The target is an acylphosphatase, a small enzyme that hydrolyses acyl phosphates. The site is a patch where a helix lies alongside several strands, and the binder is a nanobody. No binding experiments stand behind this account: every structure and outcome is a computed prediction.

Target sequence: MRRIRLVIRGVVQGVGFRYSMQHIARGAGATGWVRNVTNGTVEAEVQGDAAAVETVLDWAAKGPRGGVVDGVSMTEMPTTPDESGFEIRRDA

Starting nanobody: EVQLQASGGGLVQAGGSLRLSCAASGRTVSLLDVAWFRQAPGKEREFVTAIRGFNNSTSYTDSVKGRFTISRDNAKNTVYLEMNSLKPEDTAVYYCATAEWIVRPGGFYPSDYDYWGQGTQVTVSS

Computed backbone of the complex, before any changes:
């Protein structure tokens, strides 16, 4: 189990990024959340086993069609016990 | 925010081996793209090899494939470059570098990297 904080820059808002990430994360069995930030980035925290996390992060580096990912910043985070679901959060 | 310290350079005969180390502080290397570049006298810095954060994907310039190996030791927060079958043309100052952001697929240019270690000299005598 590991937990990764992401900050994603580029043309990443208004392109279905959050919805697509939620779909990928749920399919991979990862938990956590994703949200837009007023500075134009997308933020997320992704938790799961190594394979689940890798799946979501590999996708996030590409992003959805219609978007452009210019970069991803990643930080290791403490895991959250008993977390379920992968949710879209209110903008920050 | 991240500091890199490269070491392990030296003088070696052609055909010899060296291991370079790039120790990081401030950030974990398991989440960073780390690259080695080298600069021979009178030349621009050129890409040698890189290891991608979290999934350990590696890339090598053609002239070092099969001779050089990049690896990461997460416990020591250090990236290594094993250099085997060294040739005089490998003589250069070697730099390790990392990016604030894991960059989209493409070329490996010095301008893509935000933080650089001090160089370590590798000299291969014929």
């Amino acid at each position: 189990m590991r937990r990764i904080r992401l900050v994603i820059r580029g043309v990443v808002q208004g392109v279905g990024f959050r919805y697509s990430m939620q779909h990928i994360a749920r399919g991979a069995g990862a938990t956590g959340w994703v949200r837009n930030v007023t500075n134009g980035t997308v933020e997320a925290e992704v938790q799961g086993d190594a394979a689940a996390v890798e799946t979501v992060l590999d996708w996030a580096a590409k992003g959805p069609r219609g978007g452009v990912v210019d970069g991803v910043s990643m930080t290791e985070m403490p895991t959250t016990p008993d977390e379920s679901g992968f949710e879209i959060r209110r903008d920050a | 925010e991240v500091q890199l310290q490269a070491s392990g350079g030296g003088l070696v005969q052609a055909g010899g081996s060296l291991r370079l180390s790039c120790a990081a502080s401030g950030r974990t290397v398991s989440l960073l793209d780390v690259a080695w570049f080298r600069q021979a006298p009178g030349k621009e810095r050129e890409f040698v090899t890189a290891i991608r954060g979290f999934n350990n994907s590696t890339s090598y310039t053609d002239s070092v494939k099969g001779r050089f190996t990049i690896s990461r030791d997460n416990a020591k927060n250090t990236v290594y470059l094993e250099m085997n079958s060294l040739k005089p043309e490998d003589t250069a100052v070697y730099y390790c570098a990392t990016a604030e952001w894991i960059v989209r697929p493409g070329g490996f240019y010095p301008s893509d990297y935000d933080y650089w270690g001090q160089g370590t000299q590798v000299t291969v005598s014929s």

Numbering runs sequentially along each chain and follows no antibody scheme. Each round changes the nanobody and is compared with the parent, the best design so far.

At the start, binder Arg27 and Leu31 in CDR1 lie against the target strand carrying Met74. In CDR2, Phe54 and Asn55 meet the helix at target Glu54, Leu57 and Asp58. In CDR3, Trp101 and Ile102 sit around target Val72.

Does p.Arg27Met lose or gain affinity relative to the parent?

Result: It is predicted to lose affinity. Arg27 hydrogen-bonds to the backbone of target Met74, which a methionine side chain cannot do. That may explain the loss, though the variant has no reliable pose to inspect.

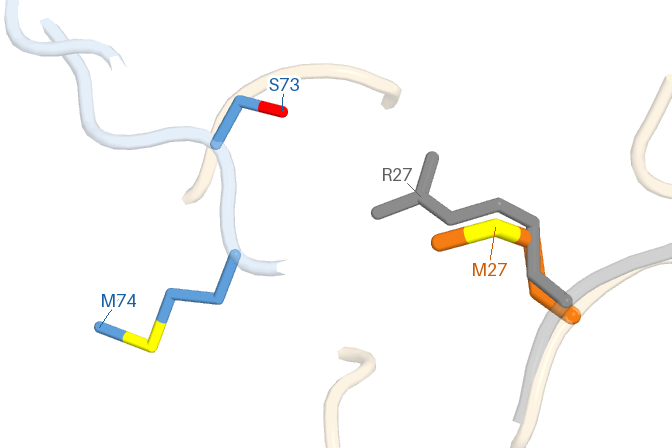
p.Arg27Met near target Ser73 and Met74, with the old side chain gray, the new one orange and target residues blue. In every panel, a dashed line is a polar contact in that particular model; a bond that most other predictions lack is treated as absent in the text.

Would p.Ile102Tyr/p.Arg104Tyr hurt binding?

Result: Yes, it is predicted to hurt. Ile102 pairs its backbone with target Val72 and rests on Met74, while Arg104, also in CDR3, only grazes target Val69 and Asp70. The variant cannot be placed with confidence, and neither tyrosine can be singled out.

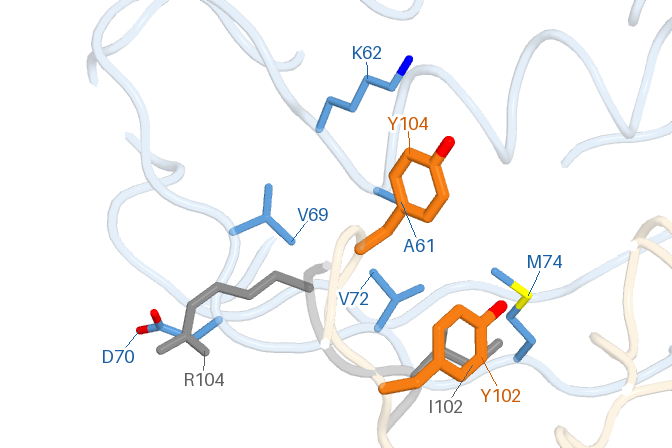
p.Ile102Tyr/p.Arg104Tyr with target Val69, Asp70, Val72 and Met74.

What is the verdict on p.Ile102Val/p.Arg104Ser?

Result: Unfavourable; predicted binding goes down. Valine offers less surface to target Met74, and serine removes a positive charge near target Asp70. Either could matter, but the pose is too uncertain to say.

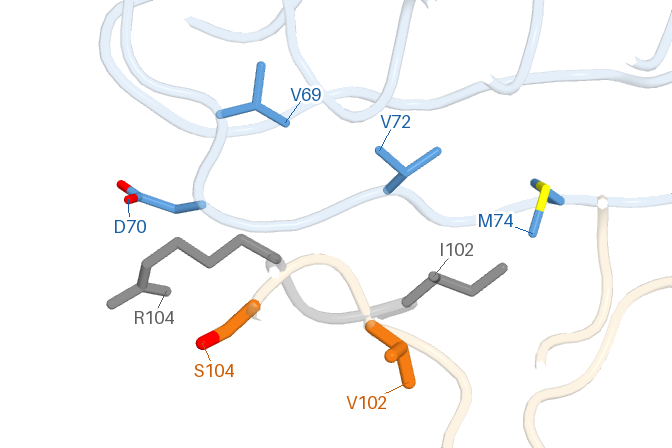
p.Ile102Val/p.Arg104Ser with target Asp70, Val72 and Met74.

Is affinity lost or gained with p.Leu31Asn/p.Phe54Trp?

Result: The model has it lost. In the parent, Leu31 covers target Ile4 and Met74 through Glu76, and Phe54 lies on target Leu57, Asp58 and Met74. A polar amide and a bulkier ring may fit this largely greasy patch poorly, although no dependable pose emerges.

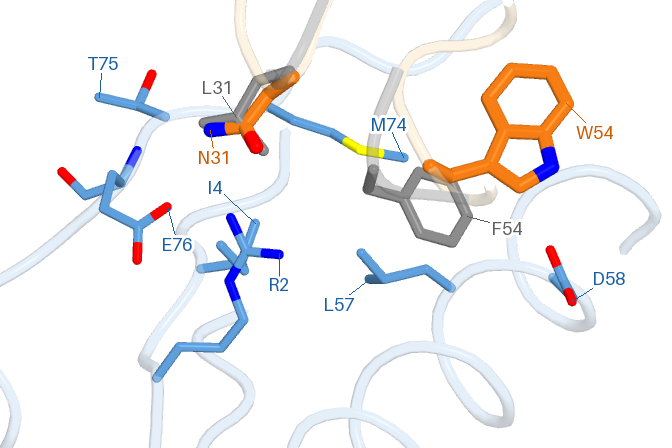
p.Leu31Asn/p.Phe54Trp laid onto the parent's pose, with target Ile4, Leu57 and Met74.

Would p.Asn55Thr/p.Ile102Asn weaken the binder's hold?

Result: No, little effect is predicted, and the parent stays. The changes replace Asn55, which hydrogen-bonds to target Asp58, and Ile102, which covers target Met74. With the new pose unresolved, the contacts do not explain the tie.

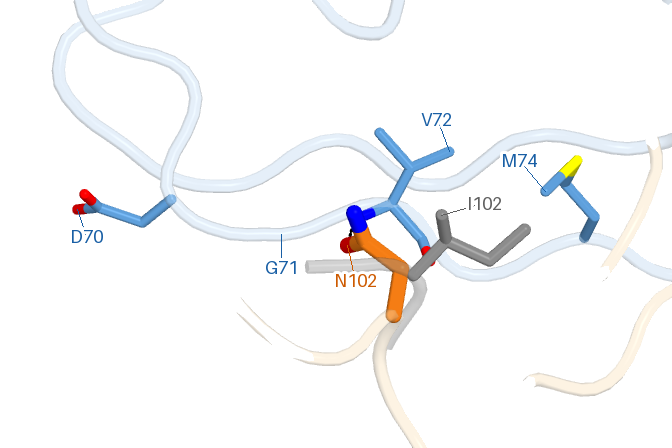
p.Ile102Asn with target Gly71, Val72 and Met74.

How does p.Ser57Arg/p.Ile102Tyr rate for binding?

Result: Very favourable; predicted binding rises sharply, and this becomes the parent. Ser57 in CDR2 has no steady contact, whereas Arg57 forms a salt bridge with target Glu54. Tyr102 keeps the backbone pairing with target Val72, spreads over Leu57, Ala61 and Met74, and hydrogen-bonds to Asp58.

The pose shifts too. Binder Arg52 gains a salt bridge to target Asp58 and binder Phe54 reaches target Arg2, while Arg27 loses its hydrogen bond and Leu31 loosens. Pairing arginines with the acidic helix plausibly helps, but the two changes share the credit, and Tyr102 fared worse with a different partner in round 2.

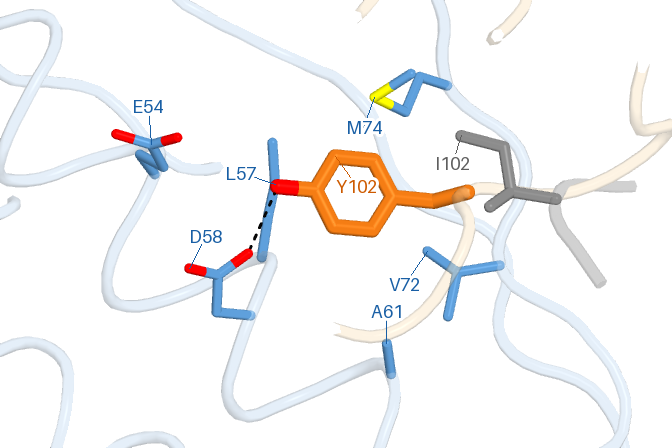
p.Ile102Tyr with target Leu57, Asp58, Ala61, Val72 and Met74.

Does p.Phe54Val/p.Arg57His/p.Tyr102Arg lose or gain affinity?

Result: It loses a great deal in the prediction. Phe54's broad packing, Arg57's salt bridge to target Glu54 and Tyr102's aromatic cover are all disturbed at once. Histidine is shorter than arginine and mostly uncharged, so probably a poor substitute, but no trustworthy pose is found.

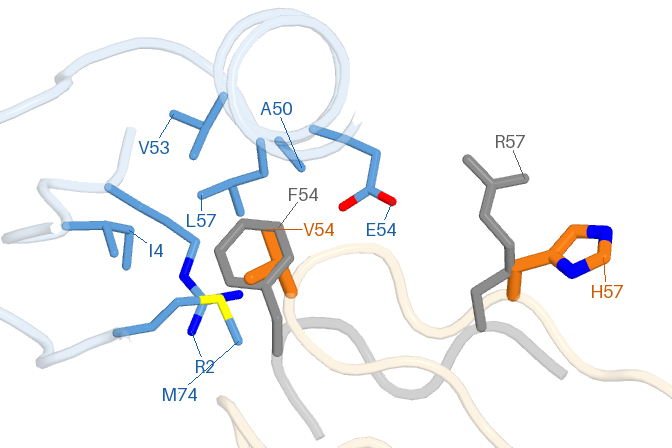
p.Phe54Val/p.Arg57His with target Arg2, Ile4, Glu54 and Leu57.

Would p.Phe54Tyr/p.Tyr102Phe/p.Arg104Lys hurt binding?

Result: Yes, it is expected to hurt badly. Phe102 lacks the hydroxyl that bonds to target Asp58. In a shifted pose, Tyr54 bonds to Asp58 instead and leaves target Arg2, while binder Arg52 loses its salt bridge. These losses apparently outweigh Lys104's new bond to the backbone of target Val69 and closer packing by Leu31.

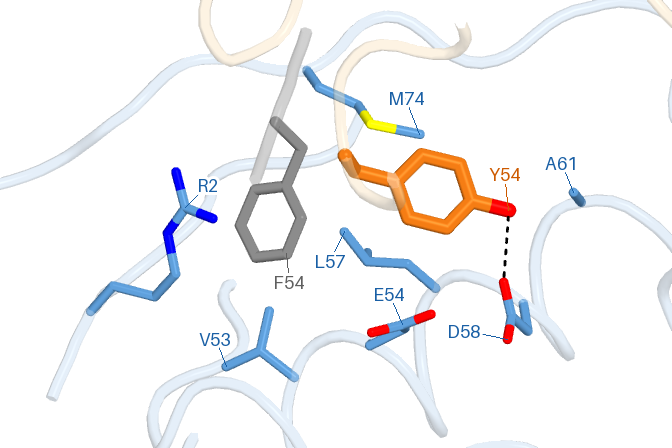
p.Phe54Tyr with target Arg2, Leu57, Asp58 and Met74.

What verdict does p.Phe54Ile/p.Trp101Asn/p.Pro105Asp earn?

Result: Strongly unfavourable; modelled binding falls far. Ile54 keeps the backbone bond to target Arg2 but covers less, and Asn101 trades some of tryptophan's packing for a hydrogen bond to target Arg9. In CDR3, Pro105 rests on target Asp58, so Asp105 brings two negative charges together. Repulsion is a likely culprit, especially as binder Arg52's bridge to Asp58 disappears.

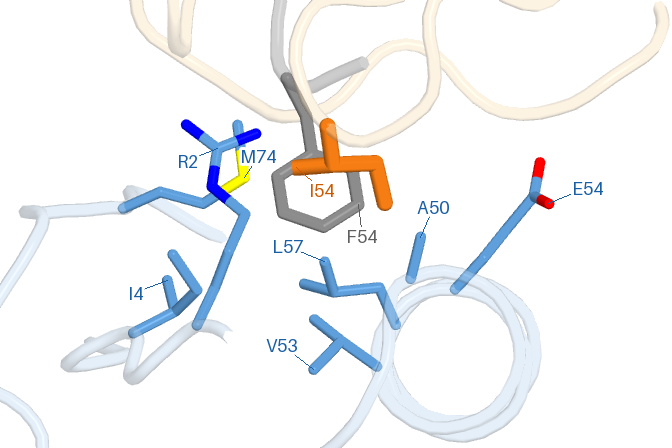
p.Phe54Ile with target Arg2, Val53, Glu54 and Leu57.

Is p.Leu31Ile/p.Phe54Val/p.Trp101Gln a loss or a gain in affinity?

Result: Neither, by prediction, so the parent stays. Ile31 settles on target Met74 through Glu76, which Leu31 only brushes. Val54 packs less than phenylalanine but still bonds to target Arg2, as binder Gly53 now does too. Gln101 hydrogen-bonds to target Arg9. New polar contacts may offset the packing given up by the two rings.

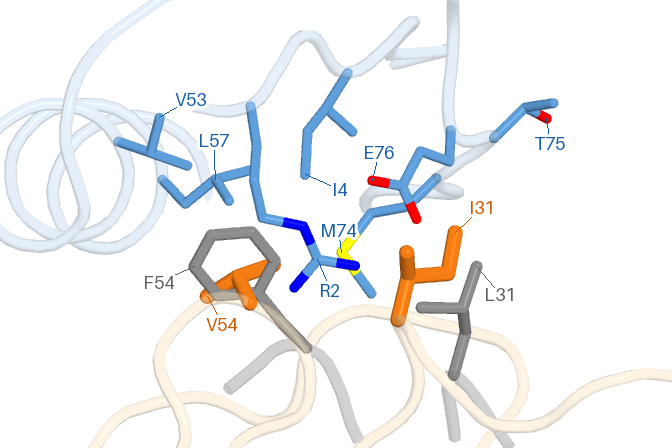
p.Leu31Ile/p.Phe54Val with target Val53, Leu57, Met74 and Glu76.

Would p.Asn55Ser hurt how the binder sticks?

Result: No, it should help greatly according to the model, and it becomes the parent. In the shifted pose inherited from round 6, Asn55 hydrogen-bonds to target Glu54, and Ser55 keeps that bond with a shorter side chain. Binder Arg57 adds a salt bridge to target Asp58, Leu31 regains target Met74, and Phe54 swaps contact with target Glu54 for Ala50. Serine may let the loop sit more snugly against the helix.

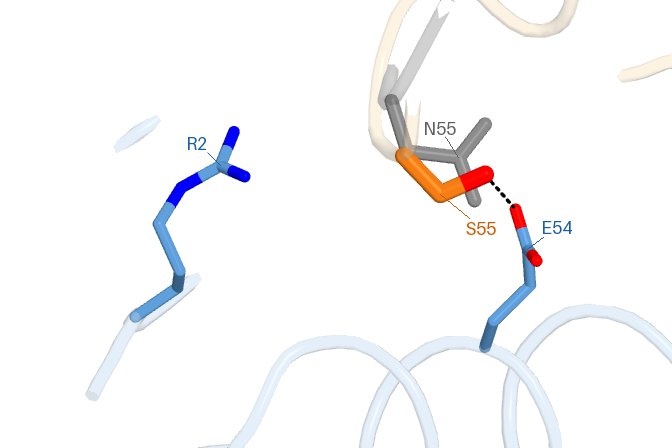
p.Asn55Ser with target Arg2 and Glu54.

What is the verdict on p.Phe54Val/p.Asn56Gly/p.Trp101Asn?

Result: Favourable; predicted binding goes up, making this the parent. Val54 gives up target Ala50 and Met74 but holds Arg2, Ile4, Val53 and Leu57. Asn101 hydrogen-bonds to target Arg9, and binder Ser30 and Gly53 gain backbone bonds to target Arg2. Position 56 has no steady contact before or after, so any effect of glycine probably comes through loop shape. Val54 and Asn101 also occur in weaker variants, and the gain belongs to the combination.

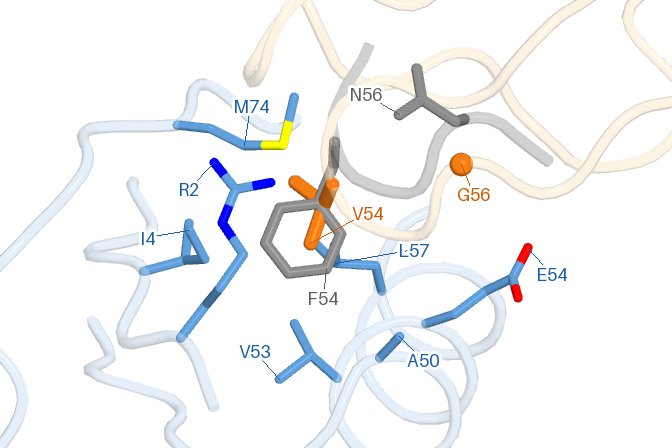
p.Phe54Val/p.Asn56Gly with target Arg2, Ile4, Val53 and Leu57.

Does p.Ser30Asp/p.Ser55Pro/p.Arg104Tyr lose or gain affinity?

Result: A large loss is predicted. Proline cannot supply Ser55's hydrogen bond to target Glu54 and constrains the loop. Aspartate might seem suited to target Arg2, but Ser30 makes that contact through its backbone, and Arg104 hardly meets the target. Without a credible pose, the cause stays open.

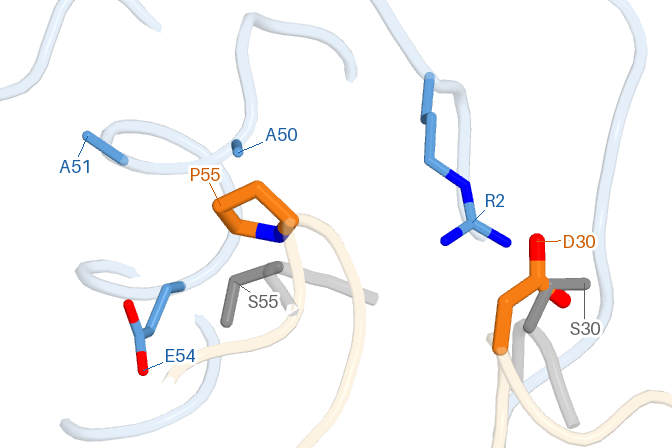
p.Ser30Asp/p.Ser55Pro laid onto the parent's pose, with target Arg2, Ala50 and Glu54.

Would p.Leu31Phe/p.Arg52Glu weaken binding?

Result: Yes, severely, in the prediction. Glutamate replaces Arg52's salt-bridging charge with one that should repel target Asp58. Phenylalanine also adds bulk where Leu31 touches target Thr75. The charge reversal is the likelier cause, though it is not tested alone and the pose is uncertain.

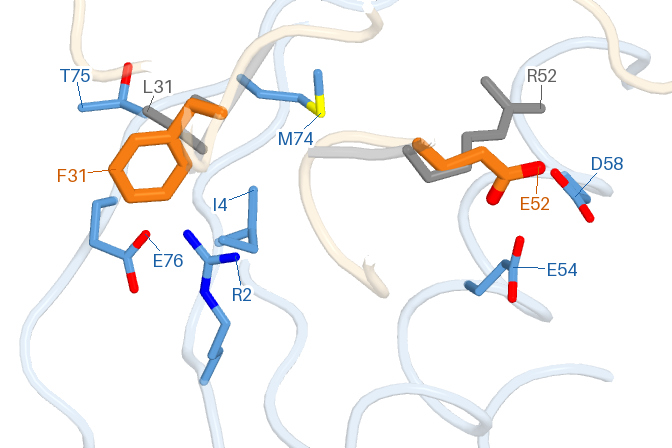
p.Leu31Phe/p.Arg52Glu laid onto the parent's pose, with target Asp58 and Thr75.

How does p.Pro105Trp rate for binding?

Result: Unfavourable; computed binding drops. Proline sits against target Asp58, while the much larger tryptophan finds no lasting contact. Binder Val54 also slips off target Ile4 and Val53, toward Glu54. Compact, uncharged proline seems the better fit here, consistent with round 9.

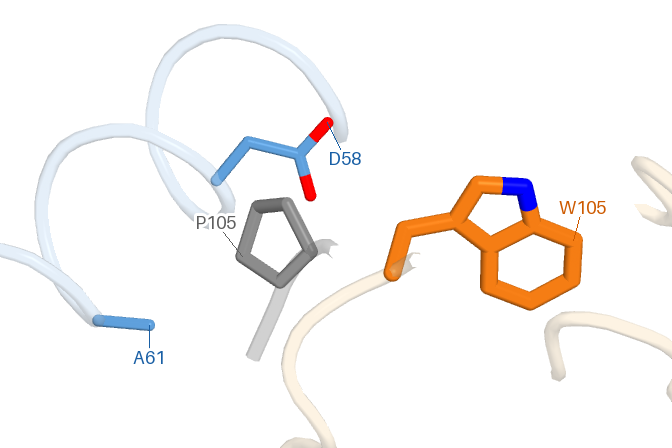
p.Pro105Trp with target Asp58 and Ala61.

Is affinity lost or gained with p.Arg27Thr/p.Leu31Trp/p.Ser55Ile?

Result: The model has it falling steeply. Arg27 by now only skims target Met74, but tryptophan may crowd the strand at target Thr75, and isoleucine replaces Ser55's hydroxyl with a greasy branch beside target Glu54. These remain inferences, as the variant has no well-defined pose.

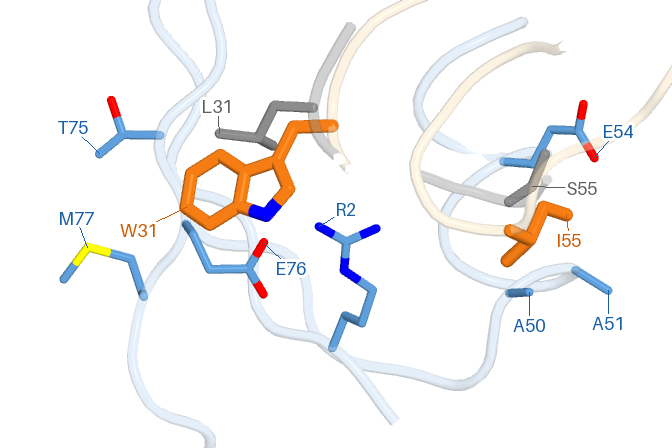
p.Leu31Trp/p.Ser55Ile laid onto the parent's pose, with target Ala50, Glu54 and Thr75.

Would p.Arg27Lys/p.Leu31Thr/p.Gly53Asn hurt binding?

Result: Yes, it is predicted to hurt a lot. Neither Lys27 nor Thr31 holds a steady contact, so the packing on target Thr75 goes. Asn53 keeps glycine's backbone bond to target Arg2, but neighbouring binder Val54 loses target Ile4. These modest differences do not fully explain so large a drop.

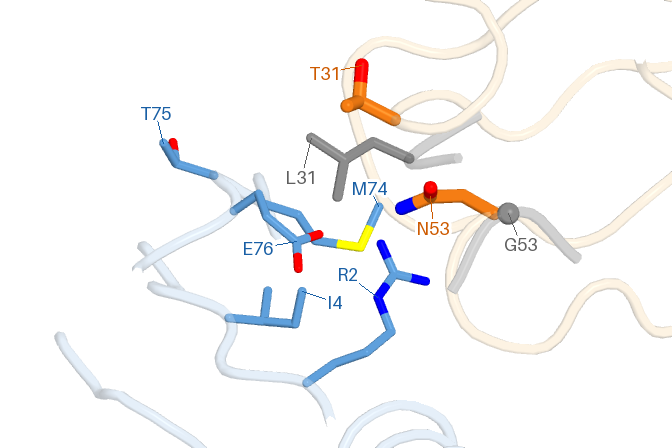
p.Leu31Thr/p.Gly53Asn with target Arg2, Ile4 and Thr75.

The best design overall comes from round 12 and carries p.Phe54Val/p.Asn55Ser/p.Asn56Gly/p.Ser57Arg/p.Trp101Asn/p.Ile102Tyr. Its modelled interface is confident, and it is predicted to bind far better than the start.

Final nanobody: EVQLQASGGGLVQAGGSLRLSCAASGRTVSLLDVAWFRQAPGKEREFVTAIRGVSGRTSYTDSVKGRFTISRDNAKNTVYLEMNSLKPEDTAVYYCATAENYVRPGGFYPSDYDYWGQGTQVTVSS

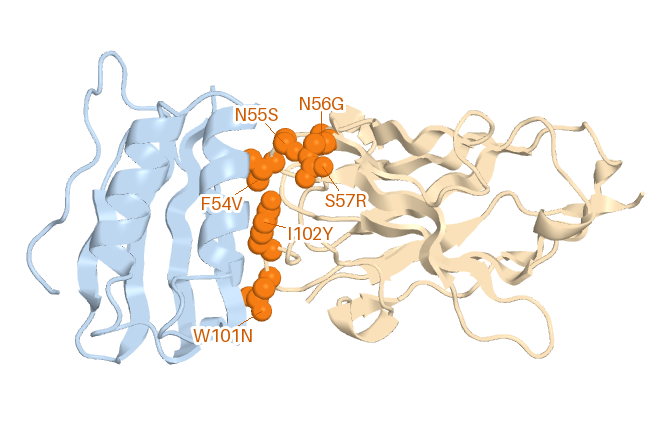
The whole final complex, with the target pale blue, the binder pale orange and side chains that differ from the start as orange spheres.

What does this target want from a binder? The predictions favour positive charge facing its acidic helix, with binder Arg52 paired to target Asp58 and binder Arg57 to target Glu54. They favour a small hydrogen-bonding residue at binder position 55, where serine gives the only gain traced to a single change. Binder Tyr102 joins helix and strand: its ring covers target Leu57, Ala61 and Met74, its hydroxyl reaches Asp58, and its backbone pairs with Val72.

Around that core, the backbones of binder Ser30, Gly53 and Val54 hold target Arg2. Position 54 suits a hydrophobic side chain, valine or phenylalanine depending on its neighbours, and position 101 can use an amide to reach target Arg9. The predictions also favour keeping binder Pro105 and an aliphatic residue at 31. They weigh against negative charge near target Asp58, tryptophan at binder position 105, large rings at 31, and proline or isoleucine at 55, though most of these warnings come from changes made together.